User: The target is a translational machinery protein from Burkholderiales, possibly one domain of it.

Target sequence: MSTYHAVVWMDQKEAHVMHFDAESMQAERVKSRSHHQRAAGQLQKDTHHAGMTEKEAAEYFGAIAQALEGSQEVLVLGPARMHEEFKEWTAKHLPAAAKTIVGSEKADHPTDGQVVALARRYFHKFDNMAGKAGGR

Starting nanobody, numbered sequentially along the chain: QVQLQESGGGLVQAGGSLRLSCAASGYTSSIFYMGWYRQAPGKEREFVAAIWLDILETYADSVKGRFTISRDNAKNTVYLQMNSLKPEDTAVYYCAADLEDEEGYDYWGQGTQVTVSS

Computed backbone of the complex, before any changes:
Amino acid sequence: MSTYHAVVWMDQKEAHVMHFDAESMQAERVKSRSHHQRAAGQLQKDTHHAGMTEKEAAEYFGAIAQALEGSQEVLVLGPARMHEEFKEWTAKHLPAAAKTIVGSEKADHPTDGQVVALARRYFHKFDNMAGKAGGR
Amino acid sequence: QVQLQESGGGLVQAGGSLRLSCAASGYTSSIFYMGWYRQAPGKEREFVAAIWLDILETYADSVKGRFTISRDNAKNTVYLQMNSLKPEDTAVYYCAADLEDEEGYDYWGQGTQVTVSS
């Protein structure tokens, strides 16, 4: 399902990408192969993105950006800095996709349902900020 | 009915700090959102910062790193700590809130003036 709004919650292991509208949500997970494939006791020598090589970062962040395709406004969340790294990487490598990211905020371990509830309310207020504050 | 009372505004020199407070009363259901907007003369009201269900804090890009929002759960009060103030921060600051069961309807305070001089 391709929707106008999407939200992603992500850390070093995986990203939960959710496309939603007022009544429905479709979720998918994008896994970081670098977190699941590292050999025991071996460190990466060329680490640029929270313990990932540039190649590993491109694979993980690129897959997230592809999962977000079609959405016009995207909120990016995470418990630490990985979501900020994704925003920065996207601005550098995929500037058209970066323009859809309207926020990048810290959110500590919510459920997928909590993430979508927050995102719906966030976009309701964000979509109204251009002309006036809410209230009927 | 829900009432929001702002305080802490005033005159301050550039580089200074102020702390705004917003106390909420009269609500009958849980508050989903509390936050701050500002309006400078001749300009549209703009978002500043908000706290959502004590899970998410959001900030306008223009204030990120300088302003901090926080909530005192015991007093139902939200604070905006404003550091490194600039003349362009001069505005009337409004507290806003909505309730979990009244999505799409915001309650507003009366506003408090913040003036940042050269």

All structures and outcomes here are computed predictions, and none comes from an assay.

The first candidate changes the nanobody's Thr58 to Lys, in CDR2. What happens?

Expert: It ranks lower than the starting design, which remains the reference, meaning the best design so far. Thr58 rests against the target's Glu105 and Tyr122. Lysine could in principle pair with that glutamate, but the complex can no longer be modelled reliably. Its long chain may not fit here.

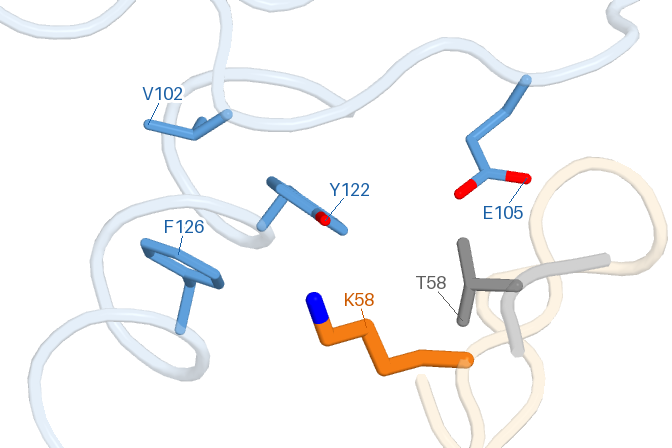
Thr58 to Lys near the target's Glu105, Tyr122 and Phe126, with the old side chain gray, the new one orange and target residues blue. Only one of the repeated predictions is pictured each time, with dashes for its possible hydrogen bonds; the discussion ignores those that don't recur across predictions.

User: What about Phe32 to Trp in CDR1, together with Tyr105 to Met in CDR3?

Expert: The predicted effect is negative. Phe32 lies against the target's Leu118 and Arg121, while the nanobody's Tyr105 has no consistent contact. A larger ring might crowd that helix, but the candidate's placement is uncertain, and neither change can be blamed alone.

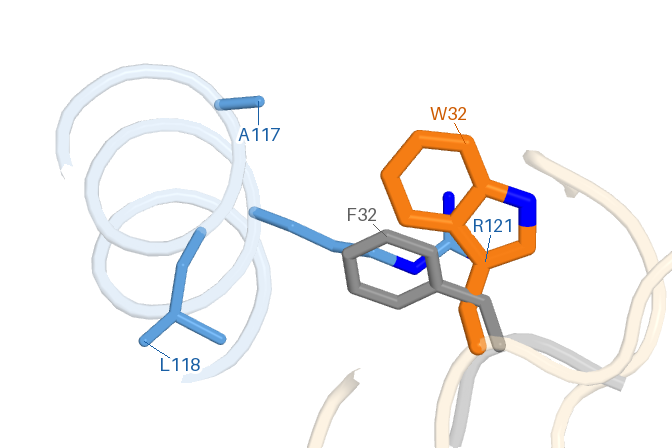
Phe32 to Trp beside the target's Ala117, Leu118 and Arg121.

User: And Leu56 to Ile, in CDR2?

Expert: This is predicted to be deleterious. Leu56 touches the target's Glu105, and with isoleucine no dependable binding arrangement emerges. The two are equally large and similarly hydrophobic, so shape may matter: isoleucine branches closer to the backbone.

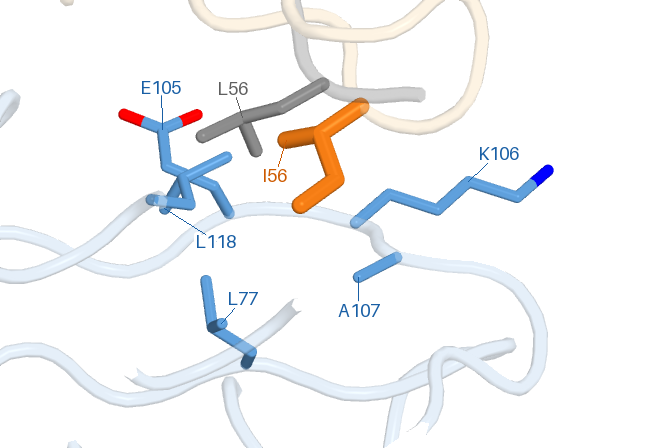
Leu56 to Ile near the target's Leu77, Glu105 and Leu118.

User: How does Tyr33 to His fare in CDR1?

Expert: It ranks lower. Tyr33 leans on the target's Lys125, whereas the histidine candidate has no well-defined position on the target. A smaller polar ring may be a poorer partner for the lysine's hydrocarbon stretch.

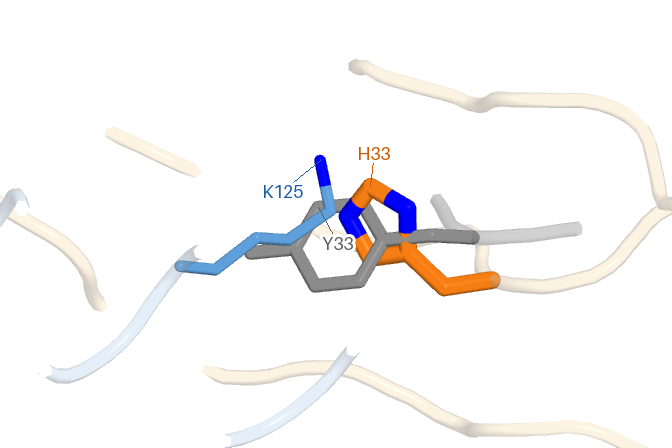
Tyr33 to His beside the target's Lys125.

User: Suppose CDR3 takes both Asp98 to Glu and Glu100 to Lys.

Expert: The pair has a negative predicted effect. Asp98 forms salt bridges with the target's Arg121 and Lys125, and Glu100 only grazes that arginine. The changes lengthen one acid and reverse the other's charge, but the resulting model is too uncertain to show which matters.

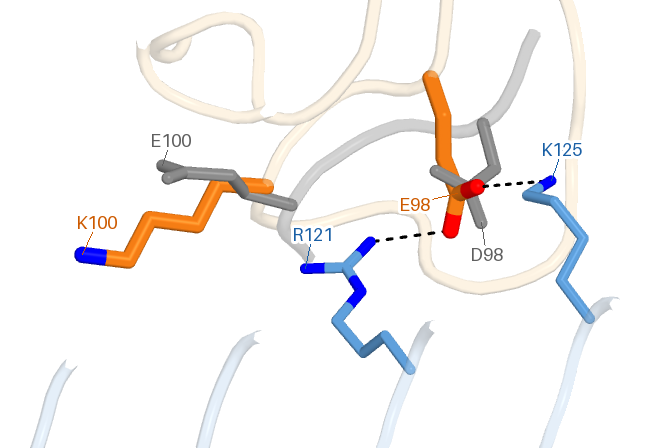
Asp98 to Glu and Glu100 to Lys near the target's Arg121 and Lys125.

User: What does Thr58 to Ile do?

Expert: The candidate ranks lower, so the starting design is still the reference. Isoleucine keeps threonine's branching but trades its hydroxyl for more hydrocarbon, and no reliable complex results. Together with the lysine result, this suggests limited room beside the target's Glu105 and Tyr122.

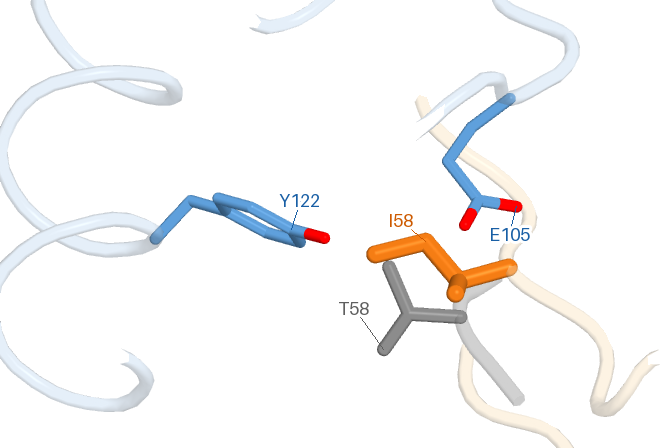
Thr58 to Ile beside the target's Glu105 and Tyr122.

User: And Tyr33 to Ile?

Expert: This is predicted to be beneficial, and it becomes the reference. Isoleucine keeps the contact with the target's Lys125 while the nanobody shifts. Its Phe32 gains the target's Ala117 and its Trp52 gains the target's Leu118, though its Thr58 leaves the target's Tyr122. A compact nonpolar side chain may let the nanobody settle against the helix in a way that tyrosine and histidine do not.

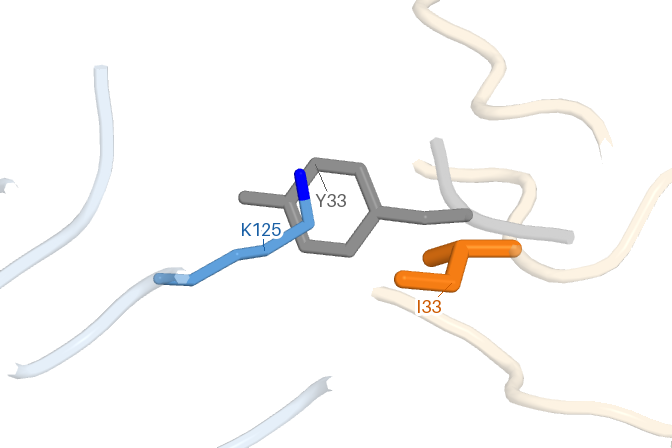
Tyr33 to Ile beside the target's Lys125.

User: What follows from Leu56 to Ala with Asp101 to Glu, in CDR2 and CDR3?

Expert: That candidate ranks far lower and cannot be placed with any certainty. In the reference, Leu56 touches the target's Glu105 and Leu118, while Asp101 merely brushes the target's Arg121. Losing the leucine's hydrophobic surface is a plausible cause, though the two changes are not separated.

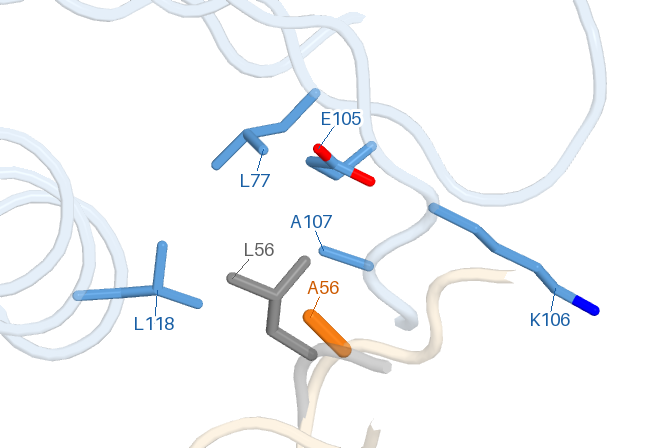
Leu56 to Ala near the target's Leu77, Glu105 and Leu118.

User: How about Asp98 to Glu alone?

Expert: The predicted effect is positive, and Glu98 joins Ile33 in the reference. Both salt bridges, to the target's Arg121 and Lys125, persist as the nanobody moves. The extra methylene may give the acid a more comfortable reach. The earlier candidate containing this change also had Tyr33 and Lys100, so context may matter.

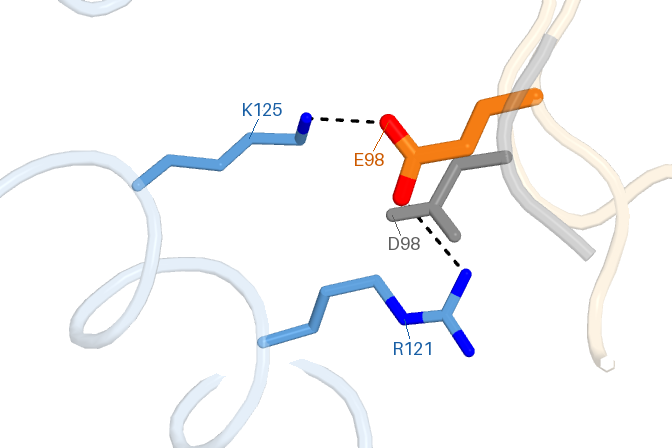
Asp98 to Glu facing the target's Arg121 and Lys125.

User: What happens with Ile55 to Val in CDR2 and Asp106 to Leu in CDR3?

Expert: The pair ranks higher, and both are carried forward. Val55 keeps isoleucine's backbone hydrogen bond with the target's Asp108 and its contacts with the target's Ala107, Pro110 and Leu118, but not Gln114. The nanobody's Asp106 has already lost its initial salt bridge to the target's Lys125, and leucine there makes no lasting contact either. These contacts do not explain the gain.

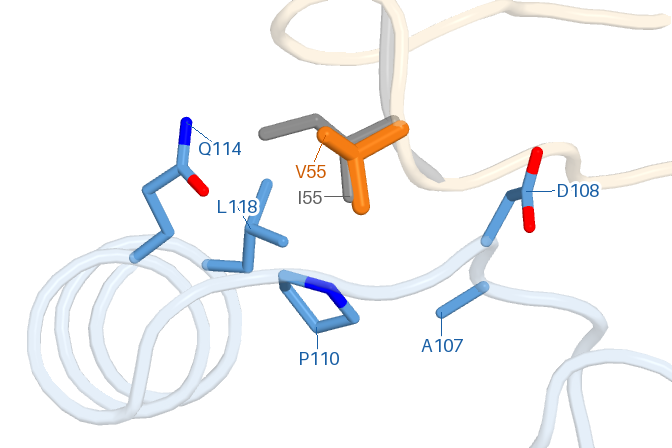
Ile55 to Val near the target's Ala107, Asp108, Pro110, Gln114 and Leu118.

User: And Met34 to Leu, in CDR1?

Expert: This is predicted to be neutral, so the reference keeps methionine. Neither side chain consistently reaches the target, which fits a hydrophobic swap having little effect.

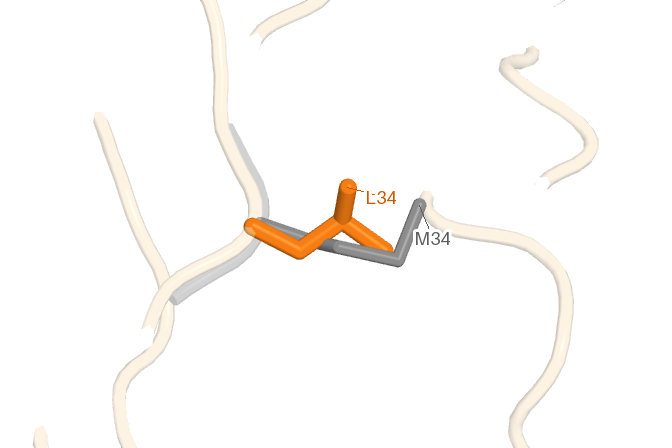
Met34 to Leu, with no target residue close enough to be drawn.

User: What about Glu103 to Pro, in CDR3?

Expert: The predicted effect is strongly negative. Glu103 lies against the target's Arg121 and His124 and hydrogen bonds to the histidine. Proline scarcely reaches the arginine, and the nanobody shifts, its Phe32 picking up the target's Ala117. Losing the acid probably matters, and proline may also constrain the loop.

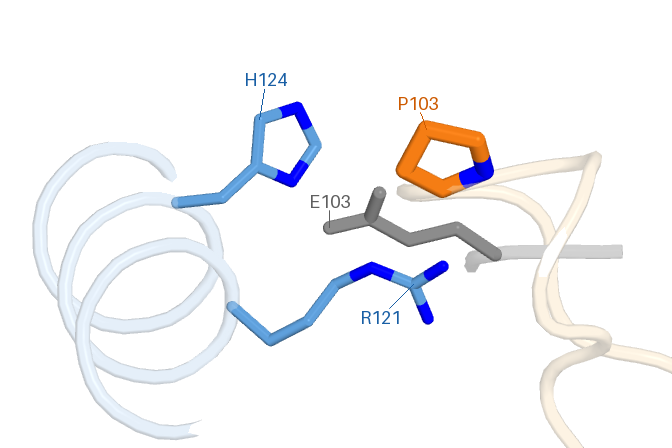
Glu103 to Pro near the target's Arg121 and His124.

User: How does Val55 to Tyr compare?

Expert: It ranks lower. Tyrosine keeps the backbone bond to the target's Asp108 and the contact with Pro110. It also reaches the target's His109 and hydrogen bonds to its Gln114, but gives up its Ala107 and Leu118. The bulky ring may simply fit less well, despite the added bond.

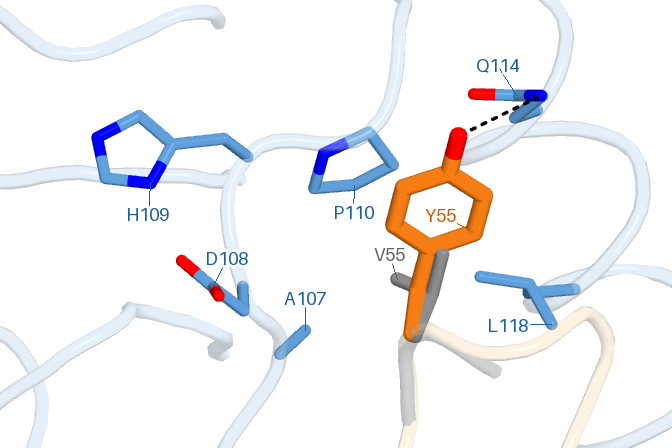
Val55 to Tyr near the target's Asp108, His109, Pro110 and Gln114.

User: What about Asp54 to Gly in CDR2, with Glu100 to Lys?

Expert: Together they are predicted to be beneficial, and both enter the reference. Position 54 has no regular target contact either way. Position 100 keeps its hydrogen bond to the target's Arg121, made through the backbone and so available to either residue. The nanobody's Phe32 gains the target's Ala117, while its Val55 loses the target's Ala107, Pro110 and Leu118. Glycine may let CDR2 relax, but neither change can claim the credit.

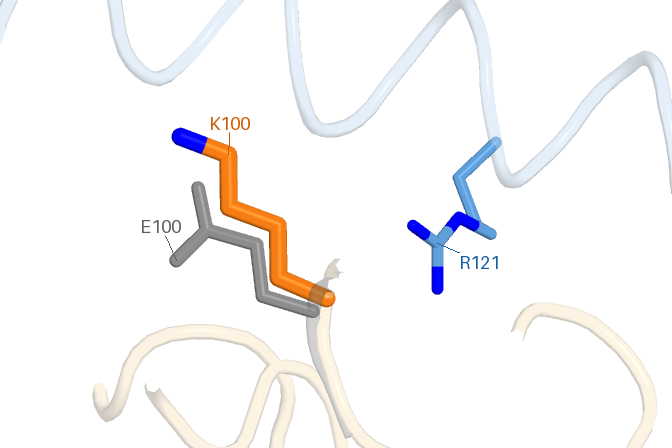
Glu100 to Lys beside the target's Arg121.

User: And Glu103 to Gln?

Expert: That is predicted to be strongly deleterious. In this reference, Glu103 forms a salt bridge with the target's Arg121 and a hydrogen bond with its His124. Glutamine loses both and only rests against the arginine. The nanobody shifts, breaking its Lys100 backbone bond to the target's Arg121 and its Phe32 contact with the target's Leu118. Since glutamine is nearly the same size, the negative charge appears to be what counts.

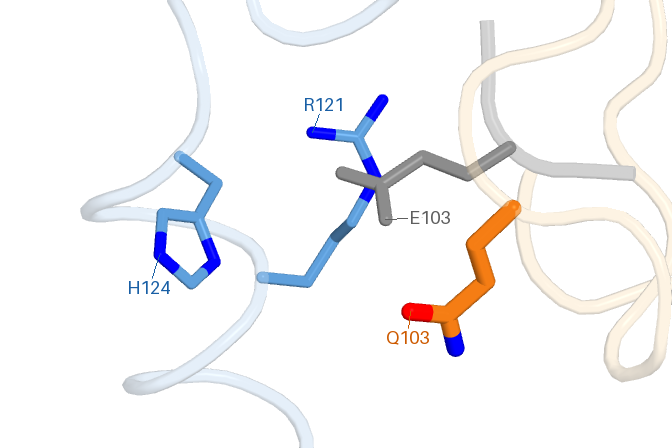
Glu103 to Gln near the target's Arg121 and His124.

User: What does Thr58 to His give?

Expert: It ranks far lower, with no trustworthy arrangement of the complex. Thr58 sits against the target's Glu105 in the reference. Histidine, lysine and isoleucine differ chemically but are all larger than threonine, again suggesting a tight space.

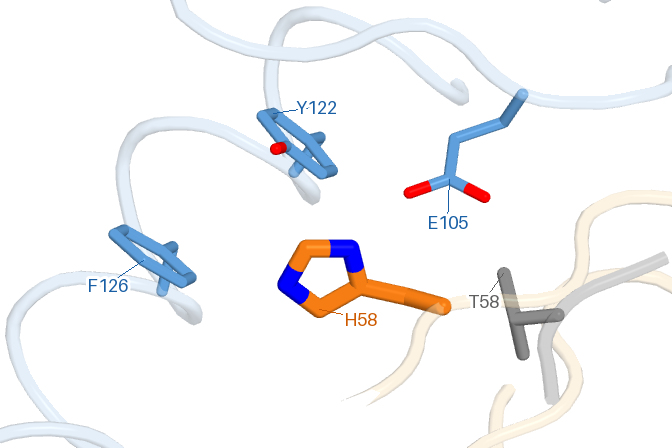
Thr58 to His near the target's Glu105, Tyr122 and Phe126.

User: And Leu53 to Ile in CDR2, with Lys100 to Asn?

Expert: The predicted effect is large and negative, so the reference stands. Ile53 keeps leucine's contact with the target's Leu118 and adds its Gln114. Asn100 retains the backbone bond to the target's Arg121, and Val55 regains the target's Ala107. Nothing in these contacts accounts for the drop or points to either change.

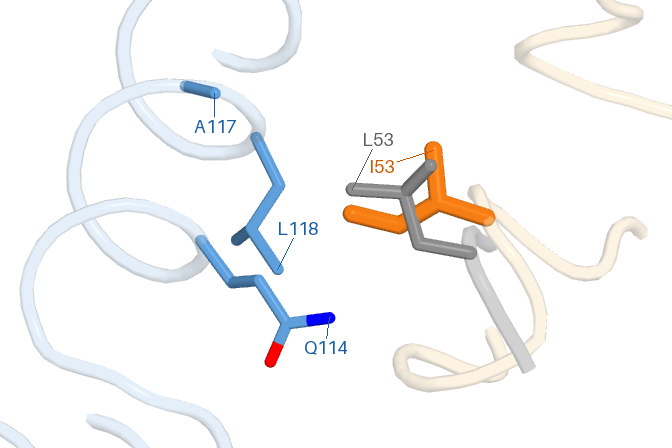
Leu53 to Ile near the target's Gln114, Ala117 and Leu118.

User: Which design is best overall?

Expert: It is the one carrying Tyr33 to Ile, Asp54 to Gly, Ile55 to Val, Asp98 to Glu, Glu100 to Lys and Asp106 to Leu. It ranks far higher than the start, and its predicted interface is moderately confident.

Final sequence: QVQLQESGGGLVQAGGSLRLSCAASGYTSSIFIMGWYRQAPGKEREFVAAIWLGVLETYADSVKGRFTISRDNAKNTVYLQMNSLKPEDTAVYYCAAELKDEEGYLYWGQGTQVTVSS

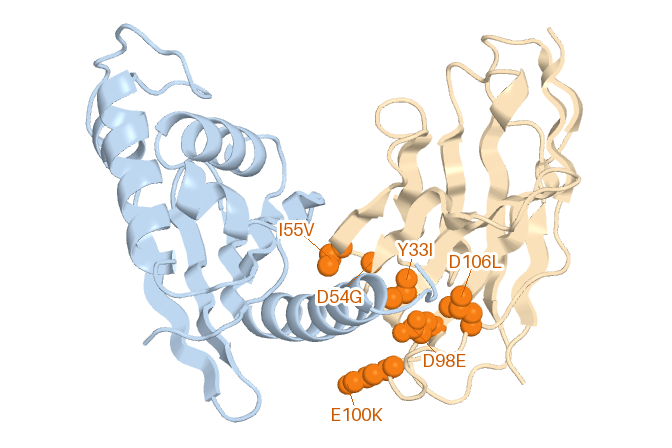
The whole final complex, with the target pale blue, the nanobody pale orange and side chains that differ from the start as orange spheres.

User: What does this target want from a binder?

Expert: The predictions favor hydrophobic and acidic side chains along the target's helix from Ala117 to Lys125. The nanobody's Phe32, Trp52, Leu53 and Leu56 gather around the target's Leu118, and compact, nonpolar Ile33 meets the target's Lys125. Glutamate is favored at nanobody position 98, bridging the target's Arg121 and Lys125, and at 103, engaging the target's Arg121 and His124.

Backbone hydrogen bonds complete the modelled interface, from the nanobody's Val55, Glu57 and Lys100 to the target's Asp108, Lys106 and Arg121 respectively. Its small Thr58 sits by the target's Glu105, and its framework Phe47 touches the target's Arg136.

In the nanobody, the predictions argue against removing the charge at 103, enlarging 58, replacing the leucine at 56, or placing histidine at 33 or tyrosine at 55. They also show that additional contacts do not necessarily make a design rank higher.